# Edits to a minibinder against a GGDEF domain-containing protein

The target is a GGDEF domain-containing protein from Eubacteriales, and the sequence used here may be a single domain of it.

Target sequence: MTIKDLLEACTKVEVNTAMHSNPLTGLPGNLLIDQEILYRVLNDSPYCIIYFDIDNFKSYNDAYSFQSGDMMLMLLADILKKAASRNEFIGHIGGDDFIVICDYHEAENYCEEVIERFSNRVSSLYHKEDMDRGYIISKNRRGITEDFPIASLSIAGISNRVKAYKDMDAFSADIAKLKKKCKRQNGSYYEIE

The site is a helical surface that mixes leucines and a tyrosine with polar and acidic side chains. The binder is a helical miniprotein of 63 residues.

Starting binder sequence: MSEEEFIKRLKKIFFQLHEAKVQYGPPEEILEMTKITMKLFKKPPTDEAVETLKELEERIENN

Co-folded model of the target and the binder:
């Protein structure tokens, strides 16, 4: 392999990676995410596939701005990367939805670290008045002024510690159910099944 | 072709494509073939699906 061949290979990798990354965070987008999930499920070596979303993200955007919302997404992306110490795959599905894929079962410490870092850093994205009050004031879906909590994280993970999935349909059904359960909890909450 | 054999051969192709993506990065041709393979996982082994599988196998073997 010549130096020219190596340079061409590196350039092709950079171009293809950029084309399939989220434009805000630079993290792998849905094409790469879907391929990675299917690989882990079919390969069935130890894994934990973890979905992260930001509670009250829409109300934050409505009260502040899209630009402020983008800063919150960048904050979460940075936290997910900094908590990653074992080459976890990190992807950005879209909006406030992120995914982390571990090659091990015991991801509770990762989730707890992400929650702690987010709780500590998210306050910098709010006006002092809102943080002092402990909530923001914005309009609900009916256009009525309402109090909304400071943003928190809903985290749903599925490992193959107990159950091996044979196809993506079963996996998708289980993760959808778990995500709904996690969203019903107050504040930041994680559960791994 | 049986459903079991169809799935087995699809898995082999998918893993081969994933390994190539990891080693050399995701060239557009590899990503295209991977997308096709992922769609076939959702299909029964109809004549059309089996023909597509065989075309993918041939493309990989010839490269």
């Amino acid at each position: 392999m010549t130096i020219k061949d190596l340079l061409e290979a590196c350039t092709k990798v950079e171009v293809n990676t950029a084309m399939h990354s989220n434009p805000l965070t630079g993290l792998p987008g849905n094409l790469l995410i879907d391929q990675e999930i299917l690989y882990r499920v079919l390969n069935d070596s130890p894994y934990c596939i973890i979905y992260f979303d930001i509670d009250n993200f829409k109300s934050y955007n409505d009260a502040y701005s899209f630009q402020s919302g983008d800063m919150m997404l960048m904050l979460l992306a940075d936290i997910l990367k900094k908590a990653a110490s074992r080459n976890e795959f990190i992807g950005h599905i879209g909006g406030d939805d992120f995914i982390v894929i571990c090659d091990y079962h015991e991801a509770e410490n990762y989730c707890e670290e992400v929650i702690e870092r987010f709780s500590n850093r998210v306050s910098s994205l709010y006006h002092k008045e809102d943080m002092d009050r402990g909530y923001i004031i914005s309009k609900n879906r009916r256009g009525i002024t309402e109090d909304f909590p400071i943003a928190s994280l809903s985290i749903a993970g599925i490992s193959n510690r107990v159950k091996a999935y044979k196809d993506m349909d079963a996996f998708s059904a289980d993760i959808a159910k778990l995500k709904k359960k996690c969203k019903r909890q107050n504040g930041s909450y994680y559960e791994i099944e | 072709m049986s459903e079991e054999e169809f799935i087995k051969r699809l898995k082999k192709i998918f893993f081969q494509l994933h390994e190539a993506k990891v080693q050399y990065g995701p060239p557009e041709e590899i990503l295209e073939m991977t997308k096709i393979t992922m769609k076939l996982f959702k299909k029964p082994p109809t004549d059309e699906a089996v023909e597509t599988l065989k075309e993918l196998e041939e493309r990989i073997e010839n490269n």

Every structure and binding effect described here is a computed prediction, and nothing has been measured.

In the starting model, the binder's first helix lays K11, F14 and F15 across a patch formed by target L38, Y39, L42 and N43. Further along, binder H18 and K21 hydrogen-bond to target E36 and Q35, respectively, and the backbone of binder P26, in the following loop, bonds to target N16. The binder's second helix brings L31, T34, K35, M38 and F41 against target H20, L31, D34, Q35, L38 and L42. Both chains have a leucine at position 31.

Each mutant is made from the best design so far, called the incumbent, and is compared with it.

## 1. H18Y

H18Y comes out far ahead of the starting design in the prediction. The histidine, on the binder's first helix, hydrogen-bonds to target E36 and rests against target Y39. Tyrosine preserves these interactions and also packs against target Q35 and E36, while binder F14 gains contact with Q35. The likely advantage is a larger ring that covers more of the target helix while still offering a hydrogen-bond donor to the glutamate. This mutant becomes the incumbent.

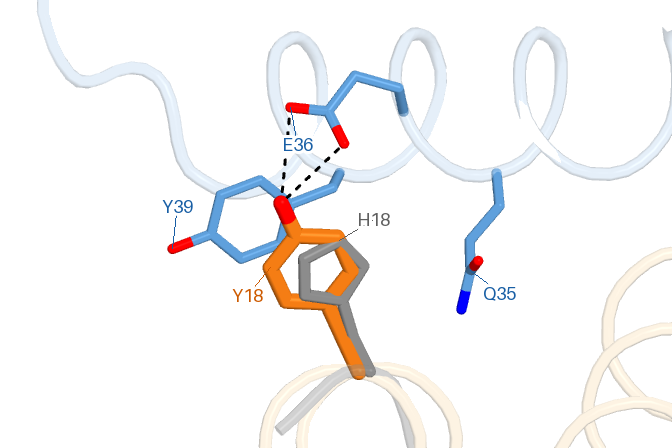
H18Y beside target Q35, E36 and Y39, with the old side chain in gray, the new one in orange and target residues in blue. In every panel, a dashed line is a polar contact in that particular model; the text goes by what most predictions agree on, which may be fewer bonds.

## 2. F14M, K21I and E28V

Together, F14M, K21I and E28V make a much poorer predicted binder. On the first helix, binder F14 lies against target Q35, L38, Y39 and L42, whereas methionine reaches only L38 and Y39. Isoleucine at 21 cannot make the lysine's hydrogen bond to target Q35 and only grazes that residue and L32. On the second helix, binder V28 settles against target N16 and binder T34 gains target L31. The first-helix losses plausibly outweigh these gains, though no single edit can be blamed. The incumbent stays.

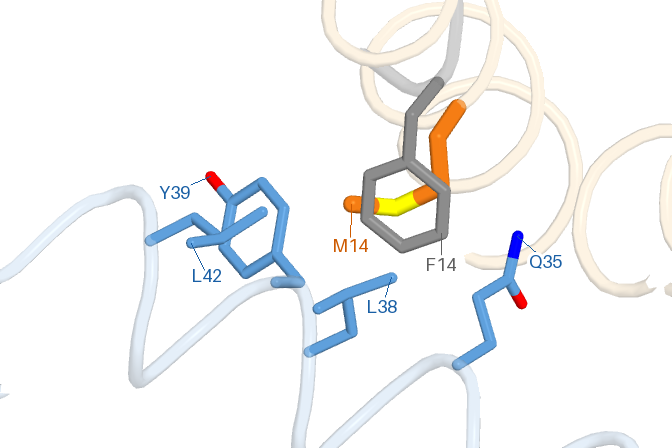
F14M with target Q35, L38, Y39 and L42.

## 3. F41D

F41D is predicted to be strongly deleterious. Binder F41, on the second helix, covers target L38 and L42. With aspartate there, the binder cannot be placed reliably, so its new contacts are unknown. A short, charged side chain is costly to bury against leucines, which probably explains the result. F41 is retained.

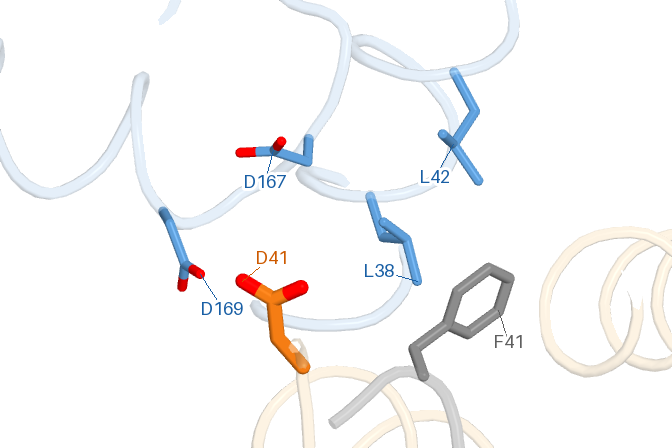
F41D laid onto the earlier design's pose, with target L38, L42, D167 and D169.

## 4. Y18N

Y18N falls far behind the incumbent in the prediction. Asparagine still touches target Y39 but gives up the tyrosine's packing against target Q35 and E36 and its hydrogen bond to E36. Binder K21 also loses its bond to target Q35, although binder L31 picks up target N16. Asparagine can donate a hydrogen bond, but it seems too short to do so here or to fill the space the ring leaves. The edit is dropped.

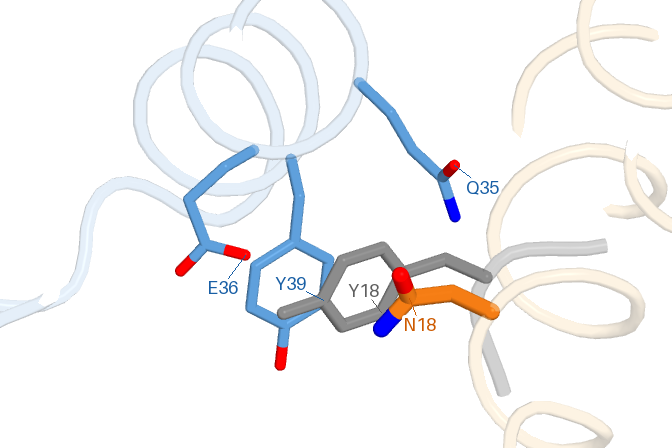
Y18N with target Q35, E36 and Y39.

## 5. F14V, Y18H and P26Y

The mutant carrying F14V, Y18H and P26Y is a far poorer predicted binder. Valine at 14 keeps target L38, Y39 and L42 but loses Q35. The restored histidine at 18 contacts only target Y39, and the bond from binder K21 to target Q35 disappears. In the loop, where the incumbent's P26 only brushes the target, tyrosine packs against target L32 and makes a backbone hydrogen bond to target N16. Reversing the edit of mutant 1 probably contributes to the loss, but the effects are not separated here. None of these edits is kept.

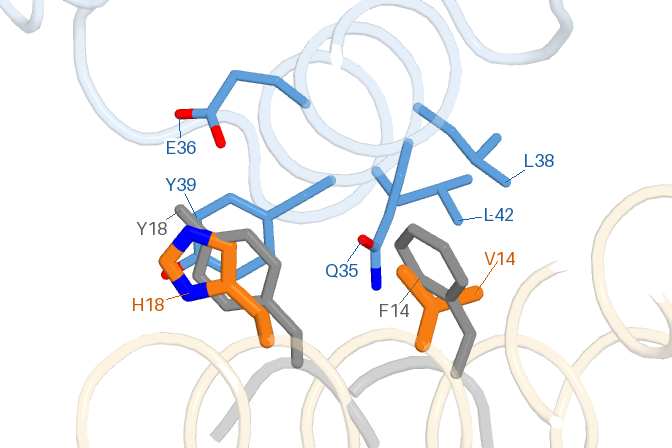
F14V and Y18H with target Q35, E36, L38, Y39 and L42.

## 6. Y18L

For Y18L, the predicted effect is strongly deleterious. The edit removes the ring that spans target Q35, E36 and Y39, along with the hydroxyl that bonds to E36. No dependable model of the complex emerges, so the leucine's contacts cannot be read. Hydrophobicity alone appears insufficient at this partly polar spot, and the incumbent keeps Y18.

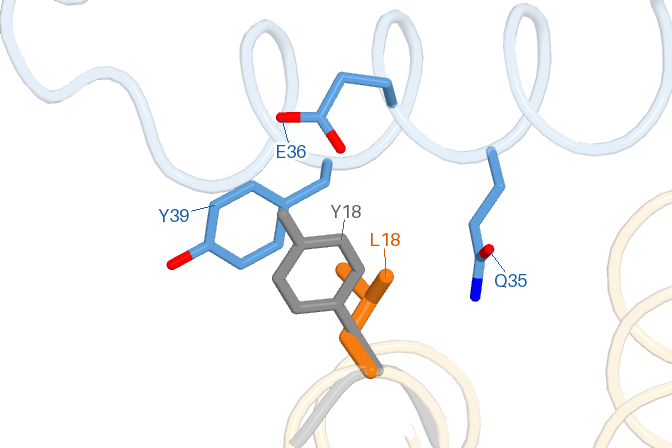
Y18L superimposed on the earlier design's pose, with target Q35, E36 and Y39.

## 7. K21Y, K39E and E55Q

The combination of K21Y, K39E and E55Q is predicted to be beneficial. Tyrosine at binder position 21 gives up the lysine's hydrogen bond to target Q35, but stays against that residue and extends to target L32. Binder positions 39 and 55, on the second and third helices, have no lasting contact with the target before or after. An aromatic ring covering the leucine is the most direct explanation, although no mutant tests K21Y alone and the other edits could act through charge or helix stability. All three pass into the new incumbent.

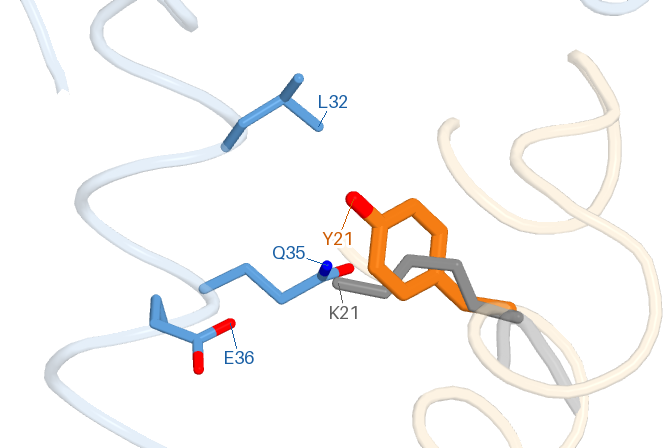
K21Y with target L32, Q35 and E36.

## 8. Y24R

With Y24R, the design comes out far behind in the prediction. Binder position 24 lies at the end of the first helix, where tyrosine and arginine alike only skim target V13. The contacts do not explain so large a loss. The tyrosine stays.

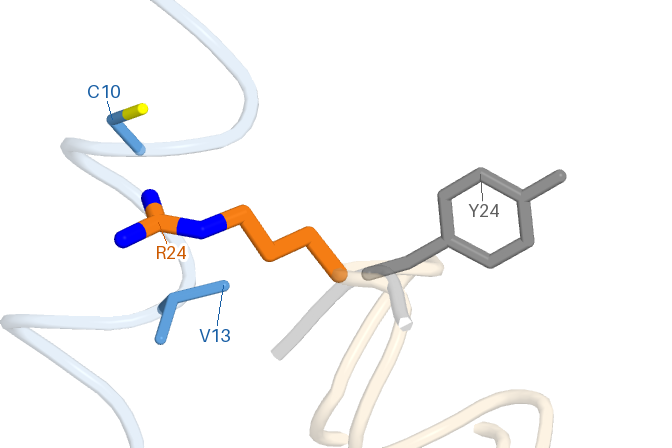
Y24R with target C10 and V13.

## 9. Q23K

Q23K is predicted to be neutral. Neither glutamine nor lysine at this first-helix position makes persistent contact with the target. Exchanging one flexible polar side chain for another away from the interface apparently matters little, even with the added charge. The incumbent is unchanged.

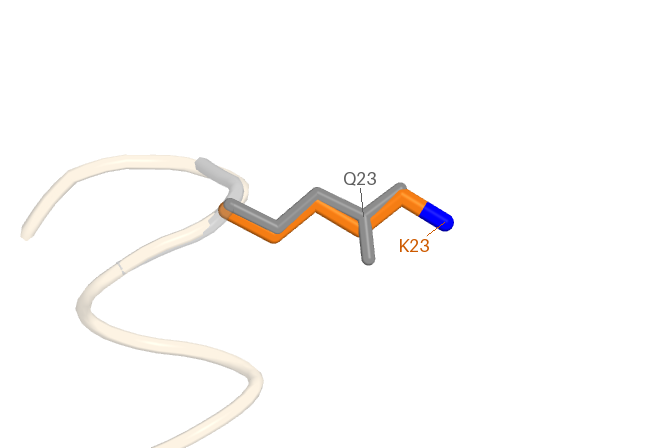
Q23K, with no target residue near enough to be drawn.

## 10. M38Q

M38Q yields a much poorer predicted binder. From the second helix, the methionine lies across target D34, Q35 and L38. Glutamine keeps D34 and forms a hydrogen bond to the backbone of target L31, but loses Q35 and L38. Elsewhere, binder L31 gains contact with target L31, while binder Y18 stops packing against target E36. Methionine and glutamine are similar in length, which suggests that nonpolar packing is worth more here than the new hydrogen bond. M38 is retained.

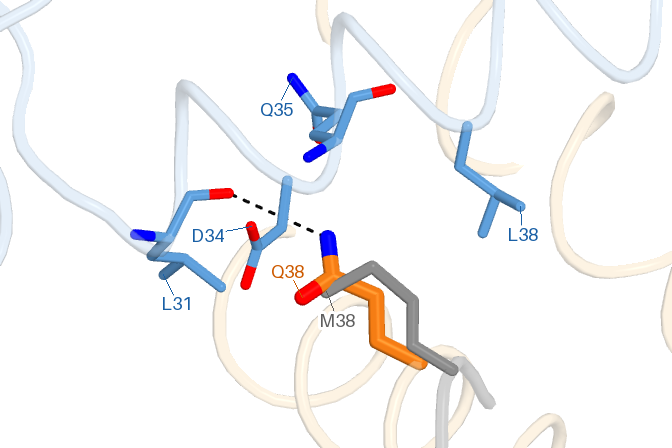
M38Q with target L31, D34, Q35 and L38.

## 11. Y18M

The prediction puts Y18M far behind the incumbent. As with leucine, the binder's placement is too uncertain to show what replaces the tyrosine's contacts with target Q35, E36 and Y39. Methionine is long and flexible, but has neither a flat ring nor a donor for the glutamate. Taken with the histidine and asparagine results, this suggests that tyrosine suits the position by combining reach, aromatic surface and a polar tip. The edit is discarded.

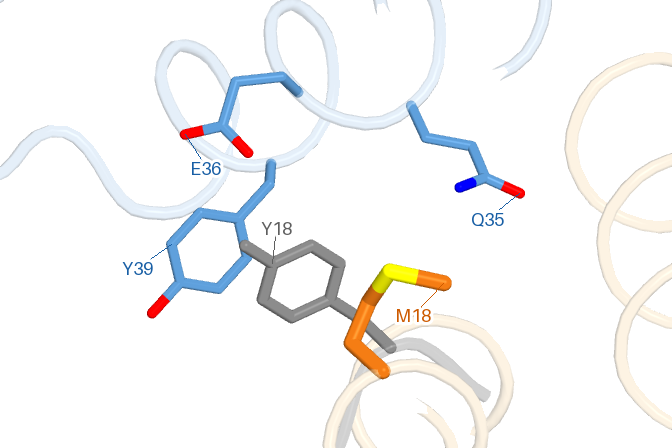
Y18M with target Q35, E36 and Y39.

## 12. F14T, Y18A and P27Y

As a set, F14T, Y18A and P27Y are predicted to be strongly deleterious. In the incumbent, binder F14 and Y18 together cover target Q35, E36, L38 and Y39, while binder P27 makes only glancing contact with target N16. The mutant has no trustworthy bound arrangement. Shrinking two aromatic residues a helical turn apart probably strips out much of the central packing, though each edit's share is unknown. The incumbent stands.

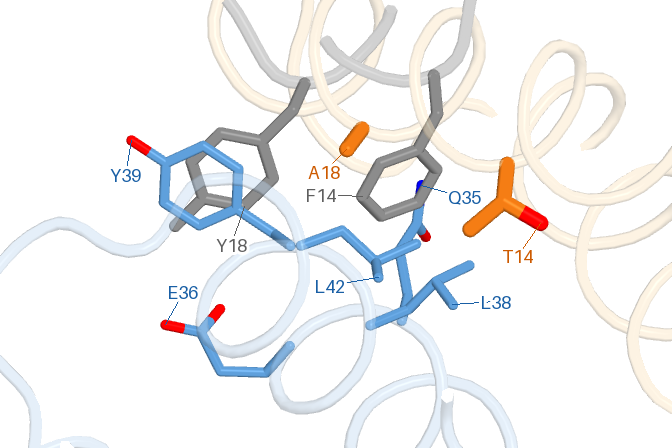
Y18A and F14T with target Q35, E36, L38, Y39 and L42.

## 13. P27Q

P27Q comes out ahead in the prediction. The loop proline only grazes target N16, and glutamine has no steady partner on the target at all. The gains appear nearby: binder P26 now meets target H20, binder E28 meets target M19, and binder L31 meets target L31. Proline restricts the backbone, so replacing it may let the loop and the start of the second helix settle closer to the target. This mutant becomes the incumbent.

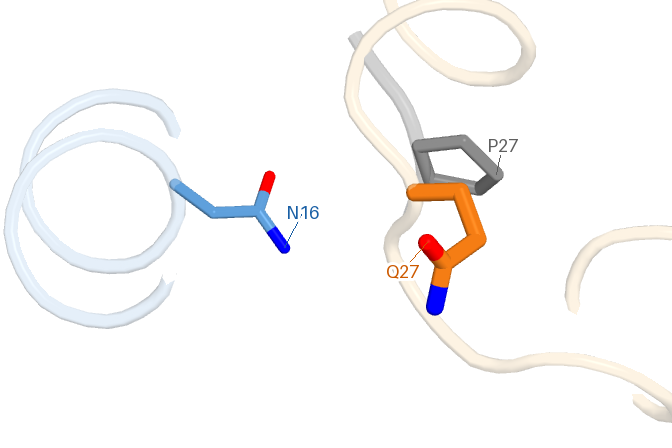
P27Q with target N16.

## 14. F14I, E28V and L31H

Combining F14I, E28V and L31H gives a far poorer predicted binder. Before the edits, binder F14 contacts target Q35, L38 and Y39, binder E28 contacts target M19, and binder L31 sits against target H20 and L31. Afterwards the complex is too uncertain to interpret. Losing the ring at 14 or putting a polar histidine at 31 could each be costly, but this mutant cannot distinguish among its edits. All are dropped.

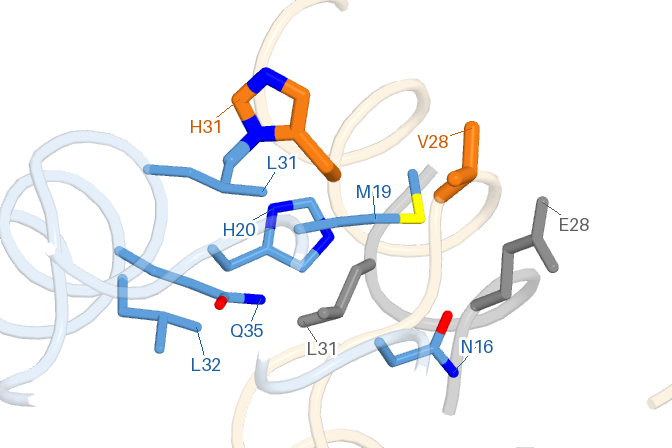
L31H and E28V with target N16, M19, H20, L31, L32 and Q35.

## 15. F14I

On its own, F14I is predicted to be strongly deleterious. Isoleucine holds on to target L38 but loses Q35 and Y39. The change also spreads, as binder P26, E28 and M38 lose their packing against target H20, M19 and L38, respectively. A new hydrogen bond from binder T34 to target Q35 does not compensate. The shorter, branched side chain seems unable to span the surface that phenylalanine covers, and may alter how the whole binder sits. This edit could be enough to explain mutant 14, which leaves the effects of E28V and L31H open. F14 stays.

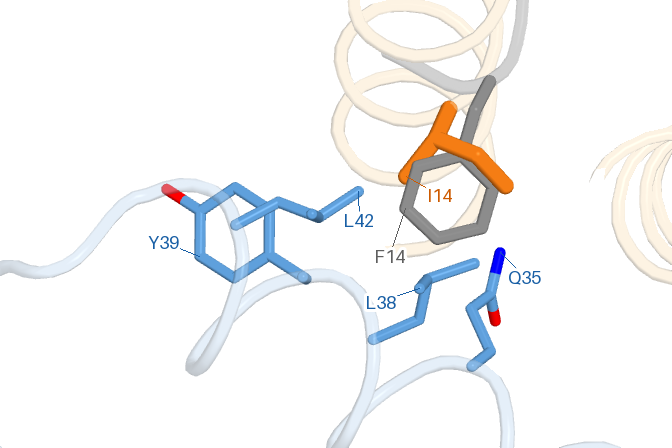
F14I with target Q35, L38, Y39 and L42.

## 16. E28L

E28L comes out about level with the incumbent in the prediction. At the start of the binder's second helix, glutamate and leucine both lean on target M19. The carbon portion of glutamate may already supply what this contact needs, leaving little for a hydrophobic replacement to add. The edit is not carried forward.

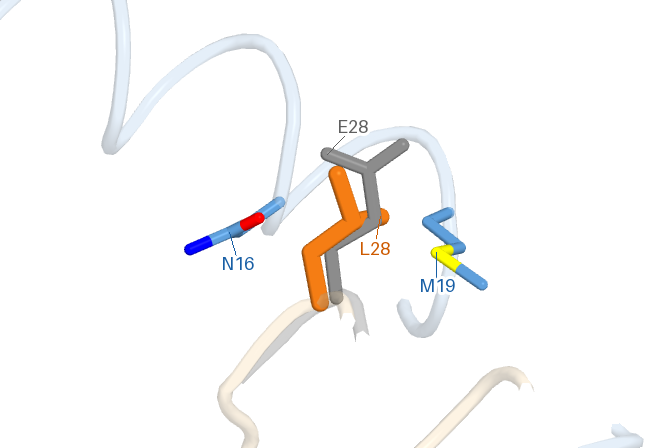
E28L with target N16 and M19.

## 17. K35M

The predicted effect of K35M is neutral. Methionine at this second-helix position packs against target L31 as lysine does, although the binder shifts on the target. Both offer a long, largely nonpolar stalk, so the contact probably depends little on the lysine's charge. The incumbent keeps K35.

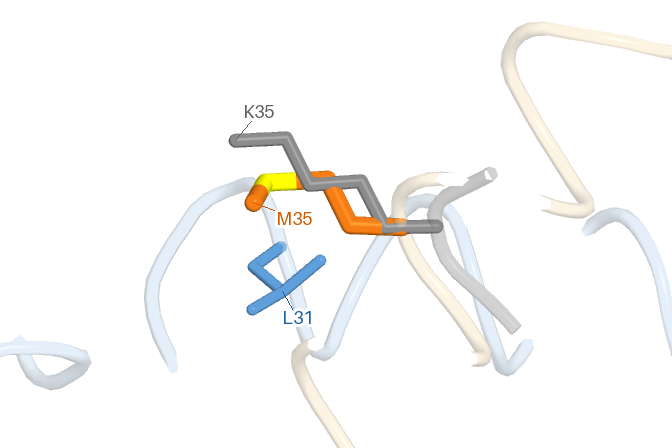
K35M with target L31.

## The final design and what the target favors

The best design is mutant 13, which carries H18Y, K21Y, P27Q, K39E and E55Q. It is a far better predicted binder than the starting design, and its interface is modelled with confidence.

Final binder sequence: MSEEEFIKRLKKIFFQLYEAYVQYGPQEEILEMTKITMELFKKPPTDEAVETLKQLEERIENN

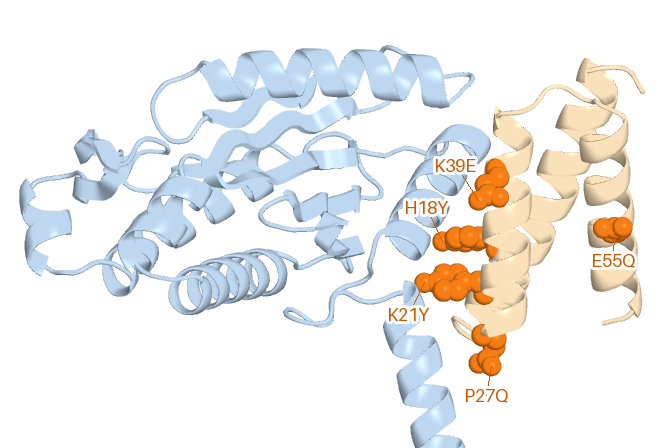
The whole final complex, with the target in pale blue, the binder in pale orange and the side chains that differ from the start as orange spheres.

The predictions favor an aromatic face on the binder's first helix, laid along the target from L32 to N43. Binder position 18 does best with tyrosine, which covers target Q35 and Y39 while hydrogen-bonding to E36. Position 14 favors phenylalanine, reaching across target Q35, L38 and Y39. Tyrosine at 21 adds contact with target L32, though its support comes only from a combined mutant. Binder K11 and F15 complete this face around target L42, but are untested.

On the second helix, the predictions favor nonpolar bulk, with binder M38 against target D34, Q35 and L38, and binder F41 over target L38 and L42. Binder positions 28 and 35 accept either the original charged residue or the hydrophobic one tried. In the loop, glutamine is preferred to proline at 27, apparently because it helps its neighbors reach the target.

The changes to avoid in the binder, according to the predictions, are smaller or nonaromatic residues at 18, loss of the ring at 14, and polar or charged replacements such as glutamine at 38 and aspartate at 41. Arginine at 24 is also disfavored, for reasons the contacts do not reveal. In these models, a new hydrogen bond does not make up for lost packing on target Q35, L38 and Y39.